Interviewer: The target is a SAM-dependent chlorinase/fluorinase from a Gemmatimonadota bacterium, possibly just one domain of it: MSVITLLTDFGLSDAFVGTMKGVILGICPEARIVDLSHGIAPQRIEEGAFVLRTAYPYFPAGTVHVAVVDPGVGGARRALIAETSGHRFVGPDNGLFAHVYAKETDLRVVSVTEPRFMLPEISNTFHGRDVFAPVAAHLALGAPASDFGPEIDDYETGTVTEPEVHEGGITGRVLHIDRYGNIITDIGDALFLENTRGKRFRIRLADLALDRVSASYDEAAAGASLAILDSAGLLEIAVNGGSAAETLGVSTGDRVDVEVE

The starting design is an 86-residue minibinder: SMSQEELYDFYAFKKALRLLPILKAEGNENAEKYFRIFLRYAKSDDFNIVEFSKLAKKGKVKEENYTPYLSEEEAEEMIKKYSKKL

In silico complex, binder last:
Amino acid sequence: MSVITLLTDFGLSDAFVGTMKGVILGICPEARIVDLSHGIAPQRIEEGAFVLRTAYPYFPAGTVHVAVVDPGVGGARRALIAETSGHRFVGPDNGLFAHVYAKETDLRVVSVTEPRFMLPEISNTFHGRDVFAPVAAHLALGAPASDFGPEIDDYETGTVTEPEVHEGGITGRVLHIDRYGNIITDIGDALFLENTRGKRFRIRLADLALDRVSASYDEAAAGASLAILDSAGLLEIAVNGGSAAETLGVSTGDRVDVEVE
Amino acid sequence: SMSQEELYDFYAFKKALRLLPILKAEGNENAEKYFRIFLRYAKSDDFNIVEFSKLAKKGKVKEENYTPYLSEEEAEEMIKKYSKKL
Repeated sequence: MSVITLLTDFGLSDAFVGTMKGVILGICPEARIVDLSHGIAPQRIEEGAFVLRTAYPYFPAGTVHVAVVDPGVGGARRALIAETSGHRFVGPDNGLFAHVYAKETDLRVVSVTEPRFMLPEISNTFHGRDVFAPVAAHLALGAPASDFGPEIDDYETGTVTEPEVHEGGITGRVLHIDRYGNIITDIGDALFLENTRGKRFRIRLADLALDRVSASYDEAAAGASLAILDSAGLLEIAVNGGSAAETLGVSTGDRVDVEVE
Repeated sequence: SMSQEELYDFYAFKKALRLLPILKAEGNENAEKYFRIFLRYAKSDDFNIVEFSKLAKKGKVKEENYTPYLSEEEAEEMIKKYSKKL
């Protein structure tokens, strides 16, 4: 049984996603196709990268993940397969797999150049149908990644920042703002716990200072700011009953500090 | 509300629970064993959560490298206590 996941900014109003599924099933009839999300905001590569990061570890080894947030479609950017010990990722070479590259230690990246694994006609506007869907289906049938083209090491790694641990604590950045206005940082729960264990700390972001984390959102009074370690395993700043990003005037890339002792 | 130590325990427990299905999805035959090691050793002075998580994903956890902190019974009580808060 072969699992193929789909993540796009196409939405579901037009038949783009359905066409990709049709192409996959025409090549790999036994494919089990799972939609991760099609609600990525148009052209928002960093949002797509984040959503992929949160979901892919939960899928069985051998799963093929297709991600298409592709403002450069038809241009010079490469199509790629990123292969780890447990997973394969198919999509544009534009930083969409940035979190995969940052998290995975066994990584091989192949530039997809072999036309026999693509549709016969390739548009300049819909590589999801013409390239990425058929490539994923052939991978799911068992074609080795090396058959699709040469291995490369100069792929677009993206701009995933890593939090910096130093004598005074942790310096991180706002990684993502979700649709509720919650502020998700790049500071992992394990890193936070390890560096704050048994110590006083202070979380600083914009004008906010918090000296604790909460177990749940409702531990803060309505309208109050709080910090939690969220379901994606990241330090998150929220406002009970509101948008933290709007309330604090915070954007992606803003500095977050955890001062320790 | 929870003390700082209770919050650490709560979030450490949630981290262990989240790791378990990820390891199982990857086909790690030691997933349950690594979950139990995490619970019993996490509060030990020589336990590093970040390092353990990396080793667990690689299938390279060696229990002898860690000093147990909780008994098996205490780990079961921790599971019961914090499962209710989820």

Where do they meet?

Designer: The binder's first helix runs from the target's V213–A215 segment and L229, past D189, to P57 and Y58. A binder loop touches the target's R197, and the start of the third helix rests on the target helix bearing A190, L191, L193 and E194. All structures and binding effects here are computed, not observed.

Interviewer: Each trial is compared with the parent, the best design so far. Is K43→D predicted to improve on it?

Designer: No, it is a large step backward. The binder's K43 sits in the loop and hydrogen-bonds to the target's R197 through its backbone. With aspartate, no reliable bound arrangement emerges. Aspartate has the same backbone atoms, so the lost bond explains little; the charge reversal may unsettle the loop.

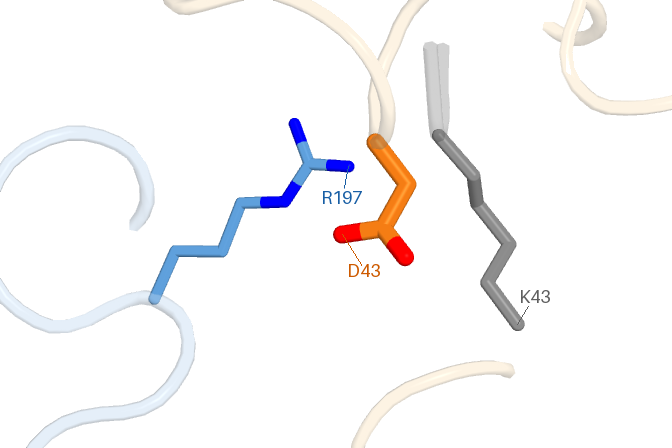
K43→D overlaid on the parent's pose near R197, with the old side chain gray, the new one orange and target residues blue. The close-ups each come from a single predicted structure, whose polar contacts are dashed; only those that persist from model to model count as bonds in the text.

Interviewer: Is Y11→L likely to strengthen binding?

Designer: No, it probably weakens it greatly. Y11, on the first helix, lies against the target's L193, V213, S214, A215 and L229, and hydrogen-bonds to the backbone of S214 and L229. The leucine variant cannot be placed with confidence. Leucine is hydrophobic too, but lacks the ring's reach and the hydroxyl, and either could matter.

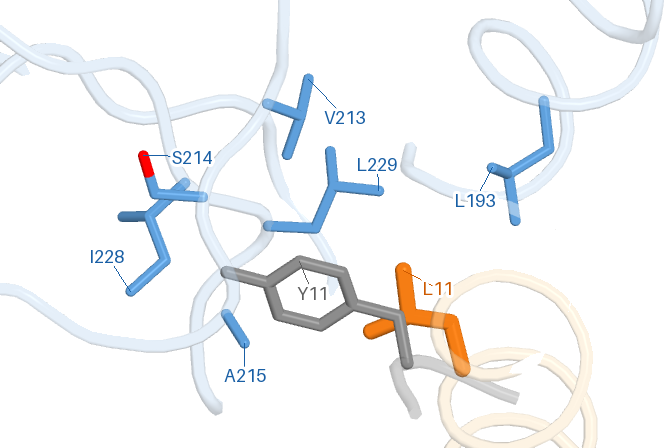
Y11→L beside the target's L193, V213, S214, A215, I228 and L229.

Interviewer: Does I49→V make a better or a worse binder?

Designer: A much worse one, by prediction. I49, on the third helix, nestles against the target's A190 and L193 while its backbone bonds to E194. Valine is only one carbon smaller, yet the docking becomes uncertain, which suggests this spot needs filling closely.

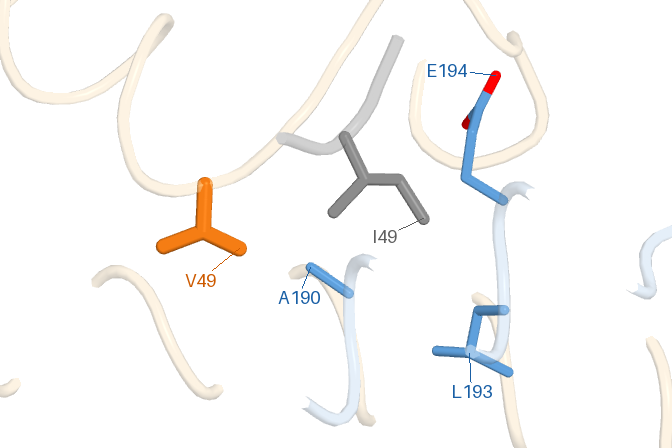
I49→V overlaid on the parent's pose, with the target's A190, L193 and E194.

Interviewer: Does S44→D reduce the predicted affinity?

Designer: Yes, sharply. S44 is another loop residue whose backbone bonds to the target's R197, and the aspartate variant has no dependable binding mode. An acid near arginine sounds attractive, but the target's E194 is also nearby and could repel it. The starting design remains the parent.

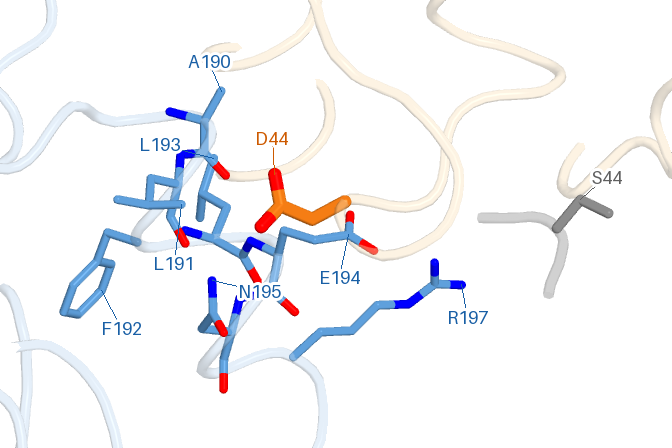
S44→D overlaid on the parent's pose, with the target's A190–N195 stretch and R197.

Interviewer: Is binding preserved with K15→S/E26→Q?

Designer: Preserved and improved, in the model. Both are on the first helix. K15 forms a salt bridge with the target's D189, which serine only grazes. E26 brushes the target's A61, while glutamine holds no lasting contact. These contacts don't explain the gain, and neither mutation can be credited alone. Both pass into the new parent.

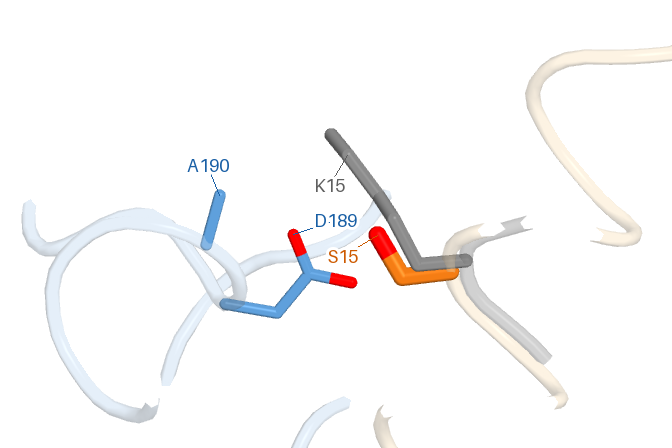
K15→S near the target's D189 and A190.

Interviewer: Is F10→R expected to be an improvement?

Designer: No, a major setback. F10, on the first helix, covers the target's A215, and arginine hardly reaches it. The binder's Y11 also loses its packing on S214 and its bond to L229, and I49 loses L193. The phenyl ring seems to suit this small nonpolar surface and help seat its neighbour.

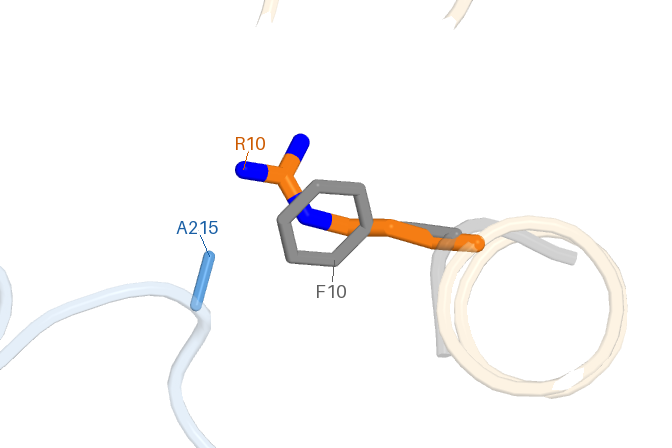
F10→R beside the target's A215.

Interviewer: Is D45→G likely to tighten binding?

Designer: No, it probably loosens it. Either residue at this loop position only skims the target's R197, so the contacts give no explanation. Glycine may make the loop too flexible, or remove a mild attraction to the arginine.

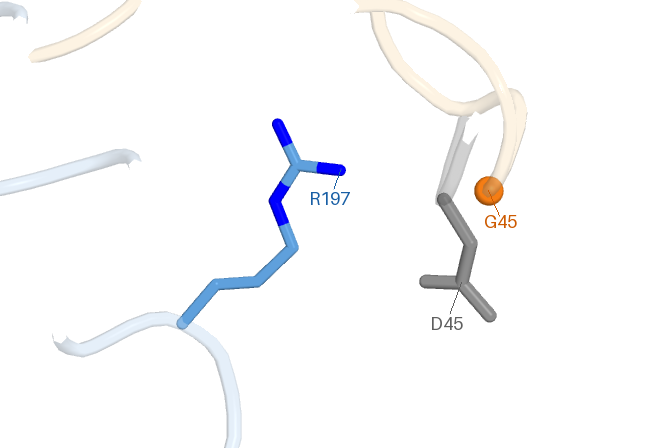
D45→G near the target's R197.

Interviewer: Better or worse with P21→A?

Designer: Better, as modelled. P21, within the first helix, leans on the target's Y58, and alanine keeps only a faint touch. However, the binder's Q26 now hydrogen-bonds to the backbone of the target's P57 and packs against H87. Proline interrupts helical hydrogen bonding, so alanine plausibly lets this end of the helix settle. The parent now includes it.

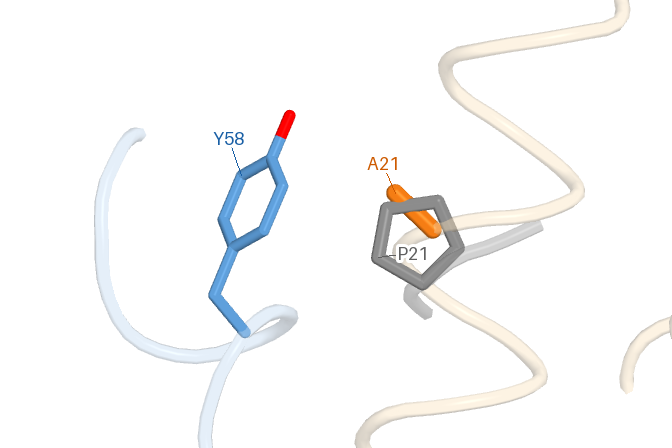
P21→A beside the target's Y58.

Interviewer: Does R18→E lower the computed affinity?

Designer: Yes, severely. R18, midway along the first helix, forms a salt bridge with the target's D189. Glutamate puts a negative charge next to that aspartate, presumably turning attraction into repulsion. A new hydrogen bond from the binder's Y8 to the target's R197 does not compensate.

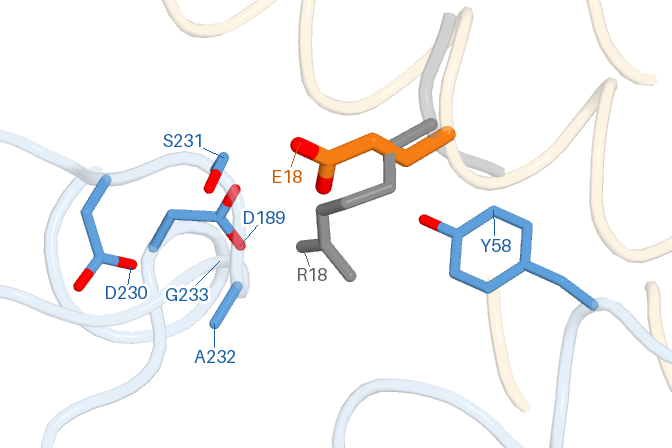
R18→E among the target's Y58, D189, D230, S231, A232 and G233.

Interviewer: Does binding hold up with S15→N/K43→F?

Designer: No, it is predicted to fall. In this parent S15 hydrogen-bonds to the target's D189, as does asparagine. K43 now makes only slight contact with the target's R197, whereas phenylalanine packs against it and bonds through its backbone. But the binder's A42 loses its own bond to R197, and V50 loses the target's L191. A local gain may cost the fit nearby, though the two mutations can't be separated.

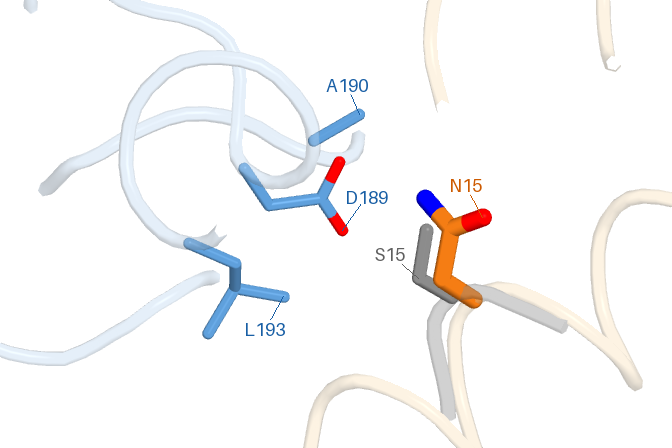
S15→N near the target's D189, A190 and L193.

Interviewer: Is L20→K predicted to beat the parent?

Designer: Yes, it is an improvement and carries forward. Neither residue at this first-helix position keeps contact with the target, so the effect is presumably indirect. The binder's Y8 gains a bond to the backbone of the target's L193, and the backbone bond to E194 moves from I49 to V50. Y11 loses its packing on L193, and N48 on E194. These mixed shifts offer no clear cause.

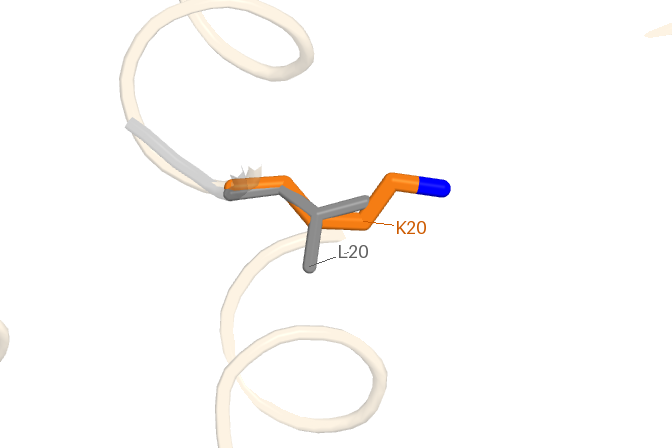
L20→K, with no target residue close enough to draw.

Interviewer: Is S15→R likely to strengthen binding?

Designer: No, it probably weakens it. Arginine replaces serine's hydrogen bond to the target's D189 with a salt bridge and reaches A190, while the binder's Y11 regains L193. Yet Y8 loses its bond to L193, and R18 loses its packing on the target's A232 and G233. A long side chain here may crowd R18, which would also fit the earlier gain when lysine is replaced.

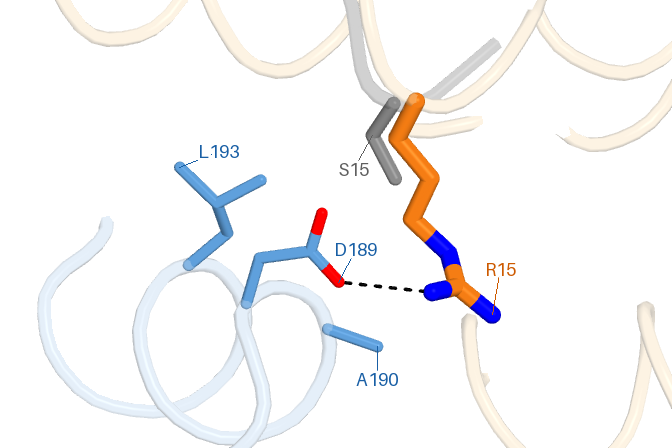
S15→R near the target's D189, A190 and L193.

Interviewer: Does S53→I give a better or a worse binder?

Designer: A better one in the predictions, and it becomes the parent. S53, on the third helix, has no persistent target contact. Isoleucine lightly touches the target's A190, while the binder's R18 slips off G233. It may extend the hydrophobic patch of I49 and V50, although so light a contact is thin evidence.

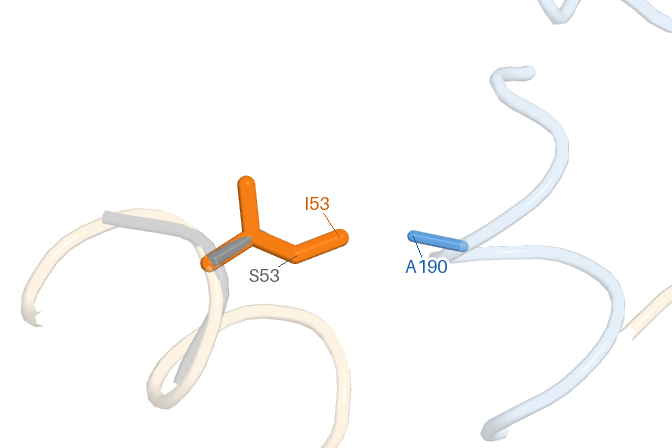
S53→I near the target's A190.

Interviewer: Does I22→L reduce the expected affinity?

Designer: No, it stays about the same. At this first-helix position both side chains rest on the target's P57 and Y58, so that surface apparently accepts either shape. The parent keeps isoleucine.

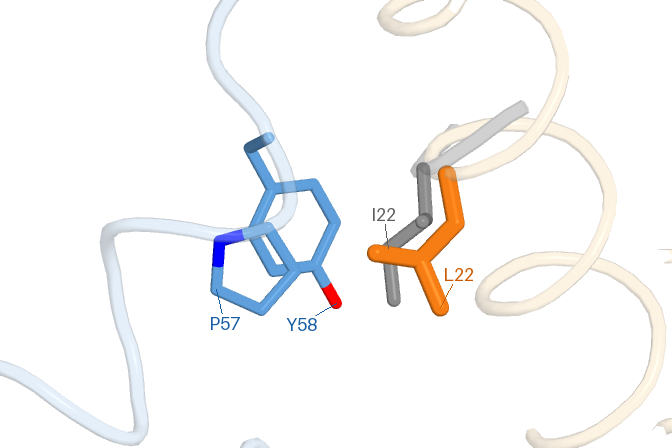
I22→L beside the target's P57 and Y58.

Interviewer: Which design comes out best overall?

Designer: The one carrying K15→S/L20→K/P21→A/E26→Q/S53→I, with a confidently modelled interface and far better predicted binding than the start: SMSQEELYDFYAFKSALRLKAILKAQGNENAEKYFRIFLRYAKSDDFNIVEFIKLAKKGKVKEENYTPYLSEEEAEEMIKKYSKKL

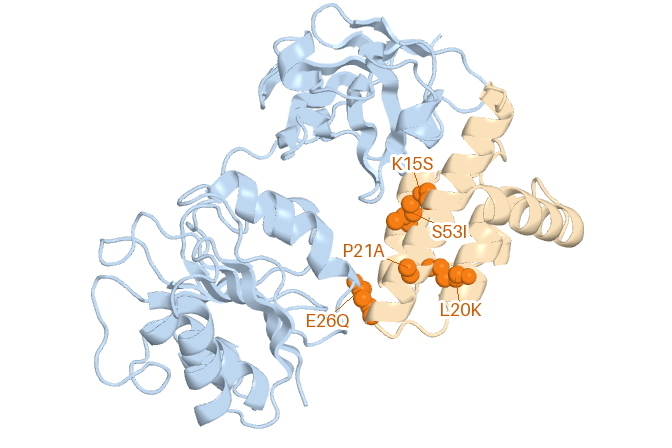
The final complex, with the target pale blue, the binder pale orange and side chains that differ from the start as orange spheres.

Interviewer: What does this target want from a binder?

Designer: The predictions favor tyrosine at binder position 11, packing against the target's V213, S214 and L229 and bonding to backbone there, with phenylalanine at 10 covering A215. The target's D189 suits arginine at 18 and a small serine at 15. Around the target's A190, L191 and L193, they favor hydrophobic side chains: isoleucine at 49, alongside V50 and I53. The target's P57 and Y58 take isoleucine or leucine at 22, with Q26 bonding nearby. The first helix does better with alanine than proline at 21, and with lysine than leucine at 20.

They disfavor shrinking the binder's Y11 or I49, arginine at 10 or 15, and an acid at 18. In the loop facing the target's R197, they favor keeping the original residues and avoiding aspartate at 43 or 44 and glycine at 45.